A helical surface poses an awkward chemical problem: its backbone hydrogen bonds are largely satisfied already, so a binder must recognize mostly side chains, covering the nonpolar ones without leaving buried polar groups unpaired. The site studied here, on an Hpt domain-containing protein from Oceanospirillaceae, mixed aliphatic residues with acids, amides and an arginine. The binder was a nanobody. Every structure and binding outcome below was computed, and none was measured.

Target sequence: MGSMADHFDLESFEMLKDVMEDEFDELLTVYVKDSDQRLPTLHQALHESDATQLRELAHSFKGSSSNISAAPLAELCRQVEQAARDEQLHDLDVVLSQIDVEYAQVRALIQTLL

Starting nanobody: QVQLVESGGGLVQPGGSLRLSCAASGFSISDYLMNWYRQVPGQGLEWVTSILVDGITYYADSVKGRFTVSRDNPKSTVSLQMNSLKPEDTGVYYCMALDVLVPTDEHWGQGTQVTVSS

Co-folded model of the target and the binder:
Amino acid sequence: MGSMADHFDLESFEMLKDVMEDEFDELLTVYVKDSDQRLPTLHQALHESDATQLRELAHSFKGSSSNISAAPLAELCRQVEQAARDEQLHDLDVVLSQIDVEYAQVRALIQTLL
Amino acid sequence: QVQLVESGGGLVQPGGSLRLSCAASGFSISDYLMNWYRQVPGQGLEWVTSILVDGITYYADSVKGRFTVSRDNPKSTVSLQMNSLKPEDTGVYYCMALDVLVPTDEHWGQGTQVTVSS
């Protein structure tokens, strides 16, 4: 059970690396810096029951995670986005906990590549 | 000086048990997501388990039902009880602490070797 394959679509990830060449490390660096800021803000938005902010943050996090082929993390972000759109916030603390753990794994793996 | 130190690794026969410990010094683990990873020579880093600040746990499919993670915040320690060990569990086990509210605040241990062999 390879750690990259559990957290990334490897075929898409390798394609992106090939296309971006020298800029790939910067893409990953920016992704981590942005996501390190988004994660606490997502928790704050849930604490405040701010469905609009939850939806917008989750949408952005989904997009950036998809861009680097972090498919399981993008799927969790999609779930937050959809629940916030439906104003169904009562289960989101569980989904945010799953995001915390999955992002920690994505983050750790990216750091082994830089 | 901030440090995580793993201990409890060793050689064990298949079907055996080990208990790993991760001790923090210079900081409190109470606000940290605590993680165990392992590395097999020639393979990448593999996530094993996480335990959240509130005590909720997650496990990789390969270890569910056999491994149990726990935390003792007053002692600043995390433990990993590993039962029904298999040769595939062989590797260097690393403890990692991550503050999800300030993720640049992370700490890694140096690892402890677990070898499961007849």

Numbering runs sequentially along each chain, not by an antibody scheme, and residues belong to the nanobody unless assigned to the target. At the start, L33, W47, S50, L52 and Y58 surrounded target V101, while framework Y37 hydrogen-bonded to target Q105. The CDR3 loop reached target D36, L39, P40, D100, A104 and R107. Each mutant was compared with its parent, the best design up to that point.

## Mutant 1

Y58->E + V100->F + P103->S was predicted to impair binding severely. In the parent, Y58 of CDR2 lay against target Q98 and V101, while in CDR3, V100 met target L39 and D100, and P103 met target D36 and R107. The mutant had no reliable binding geometry, and the effects of added charge, added bulk and a looser backbone could not be separated.

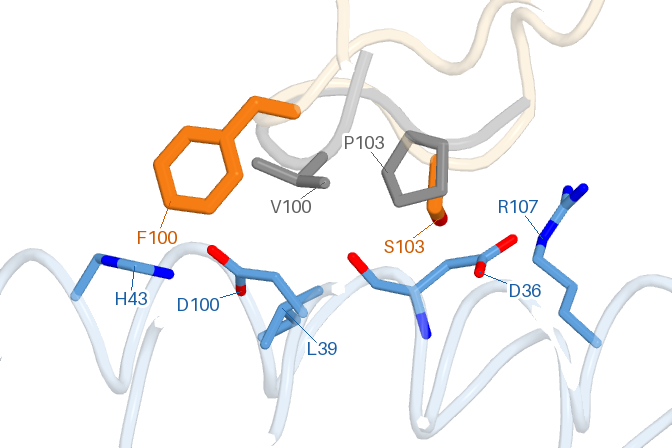
V100->F and P103->S, overlaid on the parent's pose, with old side chains in gray, new ones in orange, and target D36, L39, H43, D100 and R107 in blue. The close-ups each come from a single predicted structure, whose polar contacts are dashed; only those that persist from model to model count as bonds in the text.

## Mutant 2

T104->A performed about as well as the parent in silico and was not kept. Threonine and alanine alike only grazed target D36 and R107, suggesting that this CDR3 side chain contributed little. Elsewhere, L33 reached target D100 and L45 reached target T112, while P103 lost its backbone hydrogen bond to target R107.

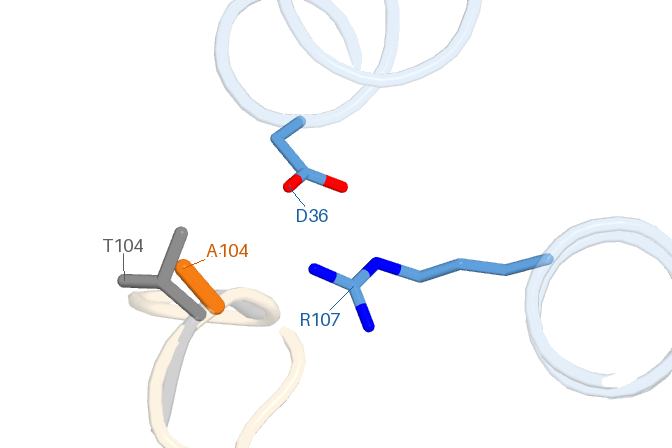
T104->A beside target D36 and R107.

## Mutant 3

L33->Y + L52->I + P103->Y underperformed badly in silico. L33 in CDR1 and L52 in CDR2 had both touched target V101, and P103 had rested on target D36 and R107. The tyrosines may have been too bulky, but no dependable complex emerged to show this.

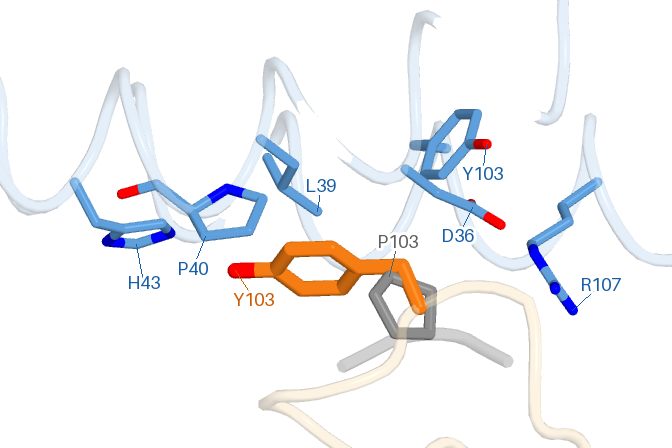
P103->Y, overlaid on the parent's pose, near target D36, L39, P40 and R107.

## Mutant 4

P103->V alone was predicted to impair binding greatly. The proline had contacted target D36 and R107, hydrogen-bonding to the latter through its backbone, whereas the valine mutant could not be placed with confidence. Valine is similar in size and also nonpolar, so proline's ring probably mattered by restraining the shape of CDR3.

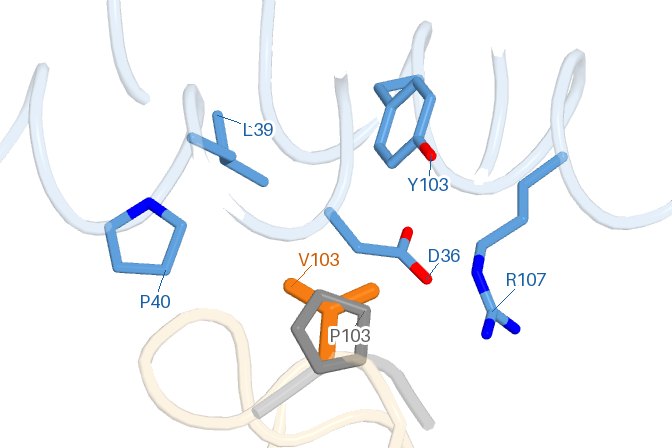
P103->V with target D36, L39, P40 and R107.

## Mutant 5

With L101->F, the nanobody underperformed in silico. This CDR3 leucine had touched target P40. Phenylalanine kept that contact and extended to target H43, and L45 gained target T112. The contacts did not explain the decline, a reminder that touching more surface need not mean fitting better.

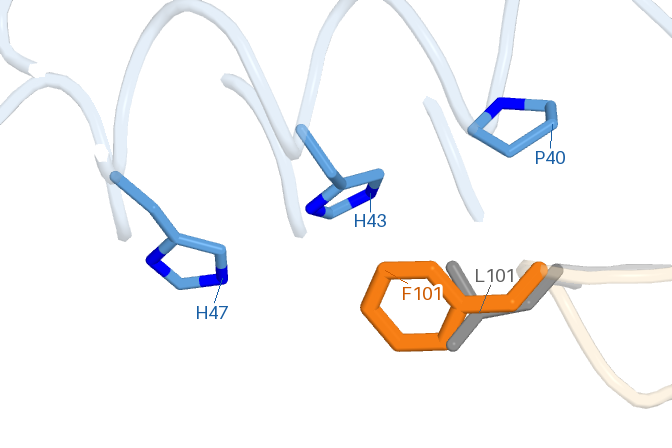
L101->F beside target P40, H43 and H47.

## Mutant 6

L33->M + Y58->T + E106->W was predicted to impair binding sharply. The swaps altered the cover over target V101 and removed the CDR3 carboxylate that had formed a salt bridge with target R107. Either change could have been costly, and the mutant yielded no trustworthy pose.

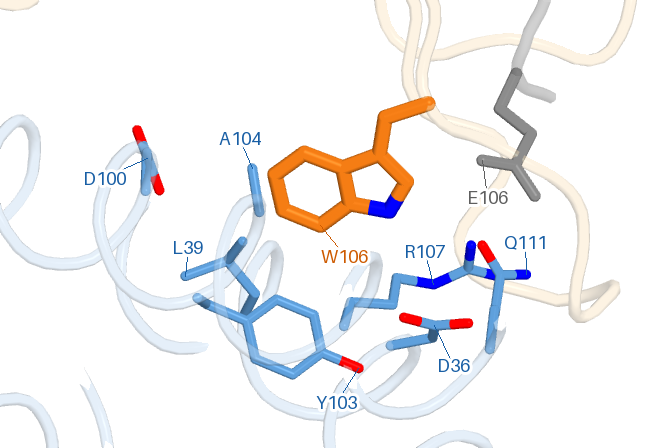
E106->W with target Y103, A104, R107 and Q111.

## Mutant 7

Tried by itself, V100->F underperformed the parent by a wide margin in silico. Valine had fitted against target L39 and D100, and with phenylalanine no convincing complex formed. The space there probably could not accommodate an aromatic ring. This swap would have sufficed to spoil mutant 1, although its companions were not thereby cleared.

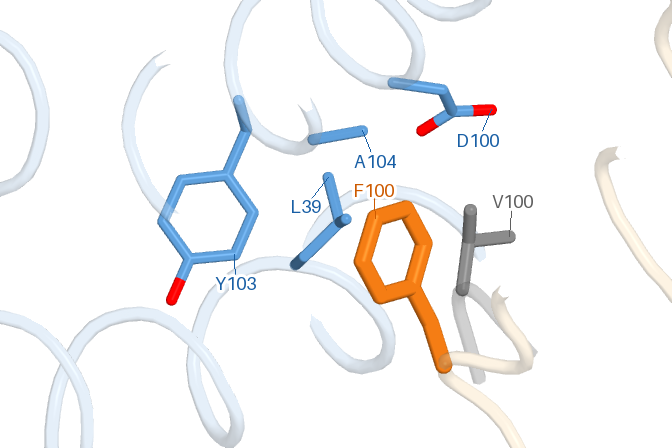
V100->F, overlaid on the parent's pose, near target L39, D100, Y103 and A104.

## Mutant 8

L98->N was predicted to impair binding heavily. L98 in CDR3 had lain on the methyl group of target A104, and the mutant's placement was uncertain. Asparagine is branched like leucine but polar, so the likely cost was burying an amide against a side chain that could offer no hydrogen bond.

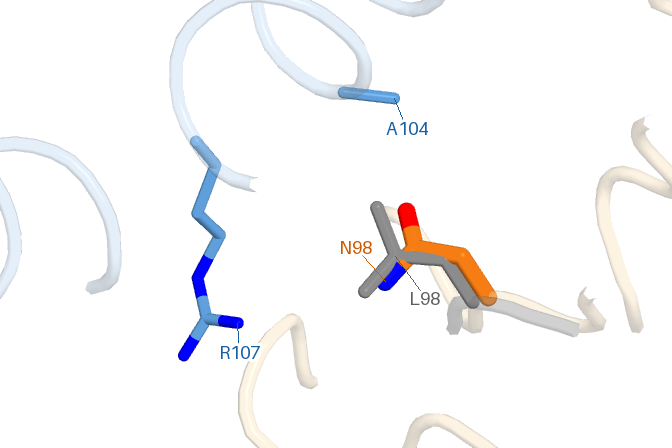
L98->N beside target A104 and R107.

## Mutant 9

In silico, S50->T + L101->Q + P103->I fell far short of the parent. S50 in CDR2 had touched target V101, and L101 had touched target P40, but no new contacts could be assigned. Losing the proline was a plausible cause, given mutant 4, though the other swaps may have contributed.

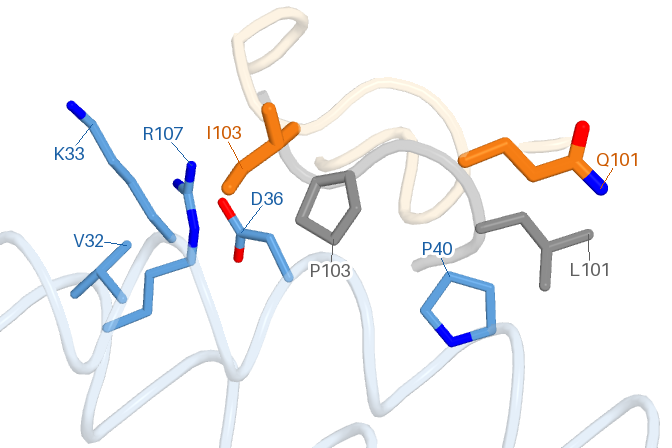
P103->I and L101->Q, overlaid on the parent's pose, near target D36, P40 and R107.

## Mutant 10

N35->T + V100->I + T104->I underperformed severely in silico. N35 in CDR1 had only brushed target Q105, and T104 was similarly peripheral, whereas V100 sat directly on target L39 and D100. Crowding at position 100 was possible, but with no secure pose the cause remained open.

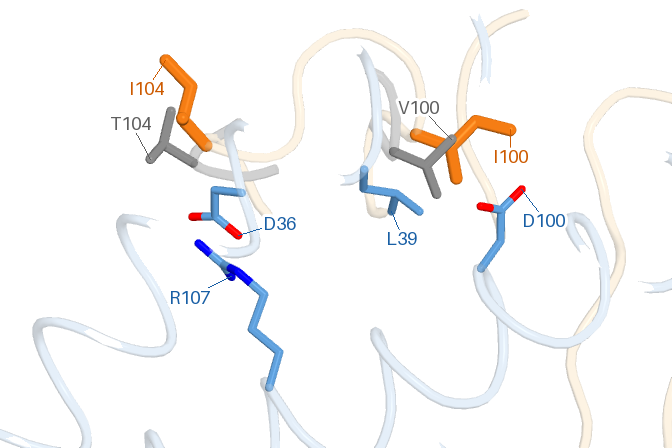
V100->I and T104->I, overlaid on the parent's pose, near target D36, L39, D100 and R107.

## Mutant 11

For S50->M + L52->T + E106->N, the prediction was greatly impaired binding. The swaps put a long side chain beside target V101, reduced the nonpolar surface facing target S97 and V101, and removed the charge paired with target R107. No credible complex remained to distinguish these effects.

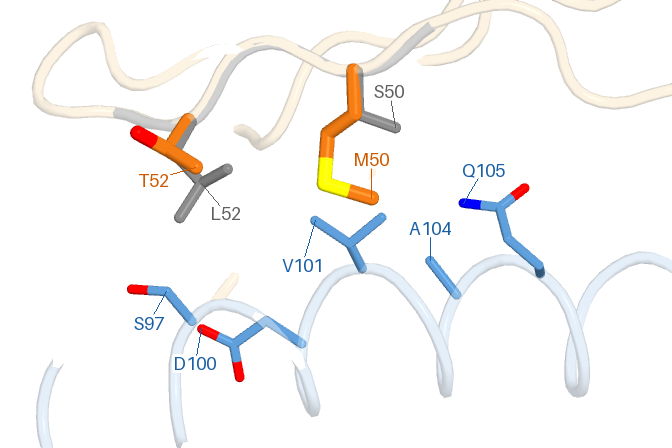
S50->M and L52->T, overlaid on the parent's pose, near target S97, V101 and Q105.

## Mutant 12

L98->F was predicted to improve binding, and this mutant became the parent. Leucine had reached only target A104, whereas phenylalanine also met target L39, Y103 and R107. The broad ring apparently filled a largely nonpolar space between helices, consistent with asparagine's poor showing there. L33 gained target D100 and V100 gained target H43, while L101 slipped from target P40 and P103 lost its backbone hydrogen bond to target R107.

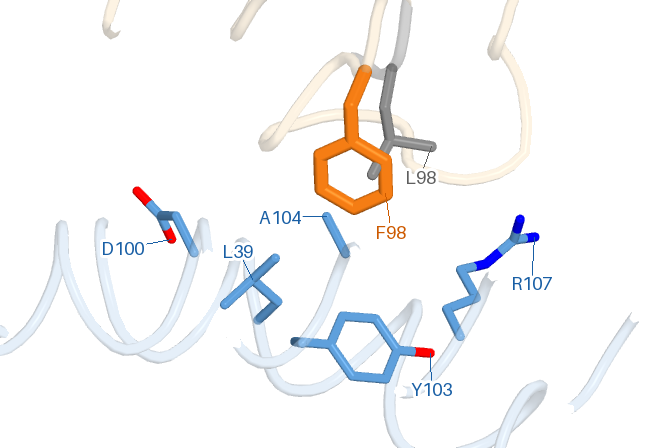
L98->F among target L39, D100, Y103, A104 and R107.

## Mutant 13

S50->R + Y58->E + F98->E underperformed the new parent drastically in silico. S50 and Y58 had flanked target V101, and F98 had covered target L39, Y103 and A104. The mutant found no well-defined pose, plausibly because each swap demanded that a charge shed its water against nonpolar surface.

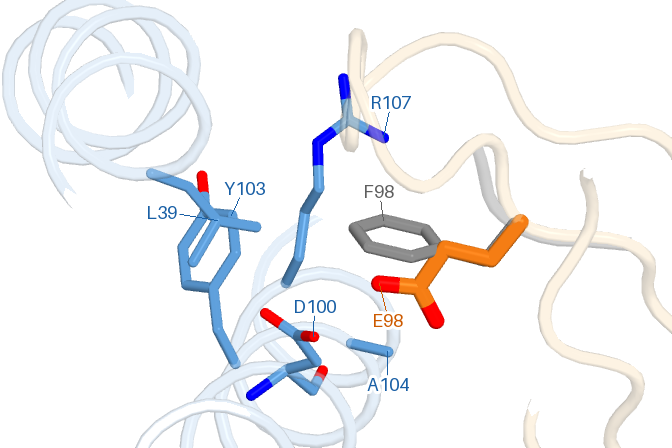
F98->E, overlaid on the parent's pose, near target L39, Y103, A104 and R107.

## Mutant 14

L33->I was predicted to impair binding profoundly. Leucine had nestled against target D100 and V101, yet its isomer gave no reliable complex. Since size and hydrophobicity hardly changed, shape was the likely cause: isoleucine branches closer to the backbone and fills space differently.

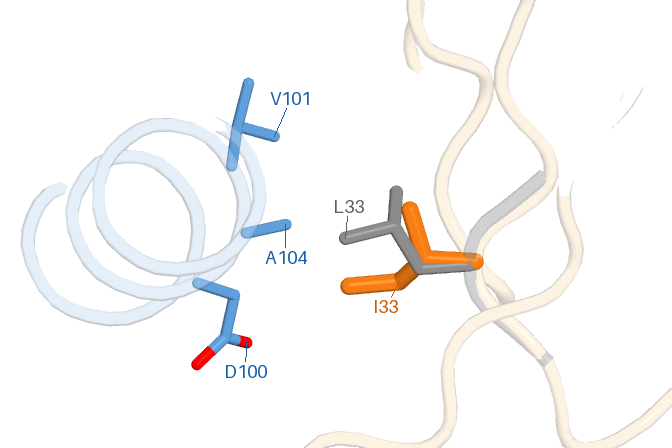
L33->I, overlaid on the parent's pose, near target D100, V101 and A104.

## Mutant 15

The parent far outperformed L33->V + S50->A + Y58->R in silico. Each original residue had contacted target V101, and the mutant could not be positioned dependably. Valine shared isoleucine's early branching, but the lost hydroxyl at position 50 and the new charge at 58 were also suspects.

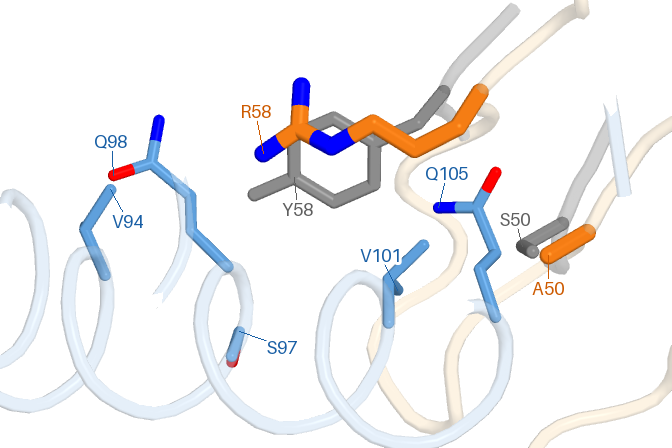
Y58->R and S50->A with target S97, Q98, V101 and Q105.

## Mutant 16

L52->P + T104->A + E106->D outperformed the parent in silico, and all three swaps were carried forward alongside F98. L52 had leaned on target S97, whereas proline only skimmed target S97 and V101. A104 stayed peripheral, and the shorter D106 preserved the salt bridge with target R107. S50 gained a hydrogen bond to target Q105. Proline may have settled CDR2 into a favorable shape, but no swap could be credited individually, and T104->A alone had earlier been neutral.

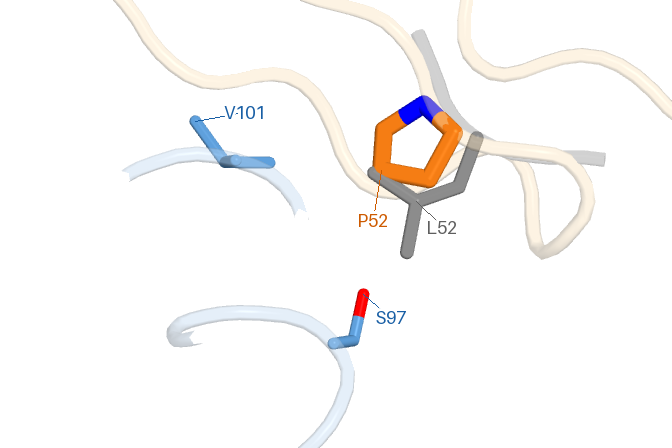
L52->P beside target S97 and V101.

## Mutant 17

V100->I + P103->L + A104->T was predicted to impair binding markedly, leaving it far behind the new parent. I100 kept target L39 and H43 but lost target D100. L103 touched target D36 and Q37 but lacked the backbone hydrogen bond to target R107, which P103 had regained in this parent. T104 formed hydrogen bonds to the backbone of target D36, and F98 recovered contact with target R107. Meanwhile, S50 lost its bond to target Q105 and W108 left target A108. A rearranged CDR3 may have won local contacts at the expense of the overall fit.

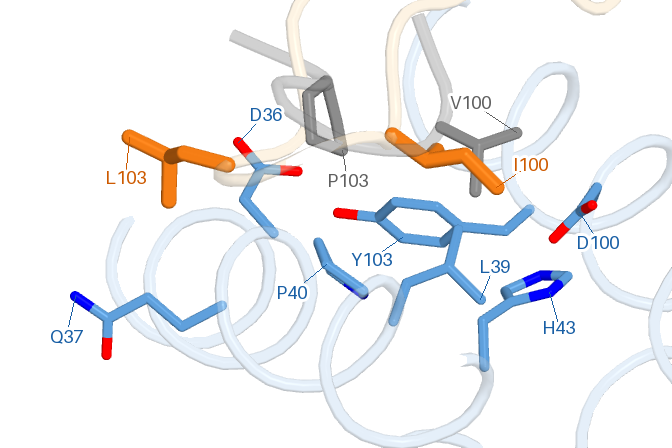
V100->I and P103->L with target D36, Q37, L39, H43 and D100.

## Mutant 18

L33->F underperformed greatly in silico. Like leucine, phenylalanine lay against target D100 and V101, but Y37 and S50 lost their hydrogen bonds to target Q105. The larger ring probably disturbed the neighboring polar contacts. Together with mutant 14, this suggested that position 33 was sensitive to both volume and shape.

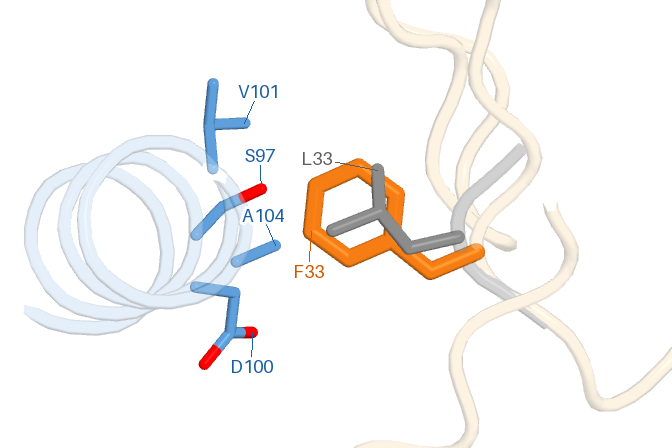
L33->F beside target S97, D100, V101 and A104.

## Mutant 19

L33->A + F98->L + L101->I was predicted to impair binding severely. Alanine removed most of the side chain covering target D100 and V101, and leucine replaced the ring spanning target L39, Y103 and A104. L101 had scarcely reached target P40. Lost nonpolar packing was a reasonable explanation, though no firm pose was available to confirm it.

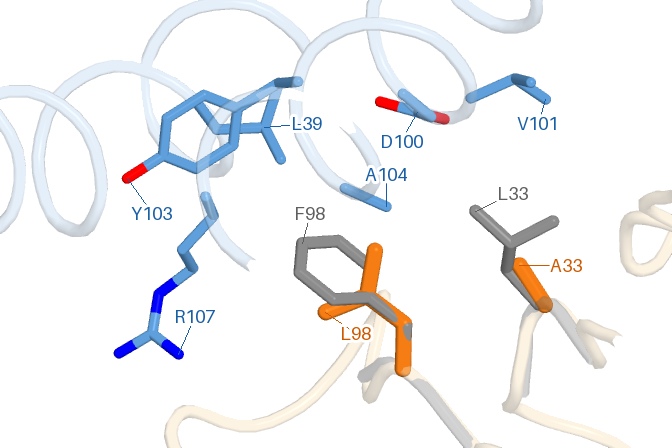
F98->L and L33->A, overlaid on the parent's pose, near target L39, D100, V101, Y103 and A104.

## What the target favored

The best design was mutant 16, which differed from the starting nanobody by L52->P + L98->F + T104->A + E106->D. It far outperformed the start in silico, and its interface was predicted with confidence.

Final nanobody: QVQLVESGGGLVQPGGSLRLSCAASGFSISDYLMNWYRQVPGQGLEWVTSIPVDGITYYADSVKGRFTVSRDNPKSTVSLQMNSLKPEDTGVYYCMAFDVLVPADDHWGQGTQVTVSS

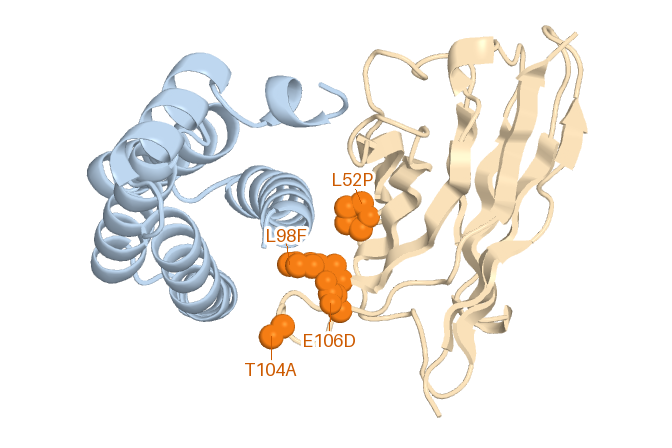
The final complex, with the target in pale blue, the nanobody in pale orange, and side chains that differ from the start as orange spheres.

The predictions favored closely fitted nonpolar side chains in two regions. Around target V101, these were leucine at 33 and the ring of tyrosine at 58, the latter never varied alone. In CDR3, they were phenylalanine at 98 over target L39, Y103 and A104, compact valine at 100 against target L39, H43 and D100, and proline at 103 beside target D36.

Polar partners completed the modelled interface: the hydroxyls of Y37 and S50 for target Q105, and an acid at 106, with the backbone of P103, for target R107. Framework L45, E46, W47 and W108 also made contacts but were never varied. Positions 52 and 104 accepted proline and alanine while hardly touching the target.

The predictions argued against early branching or an aromatic ring at 33, a polar residue at 98, phenylalanine at 100 or 101, and replacing the proline at 103. Charges near target V101 and loss of the acid at 106 also accompanied poor outcomes, though only in combined swaps. Among the single swaps, added bulk was predicted to help only at 98, where there appeared to be room to fill.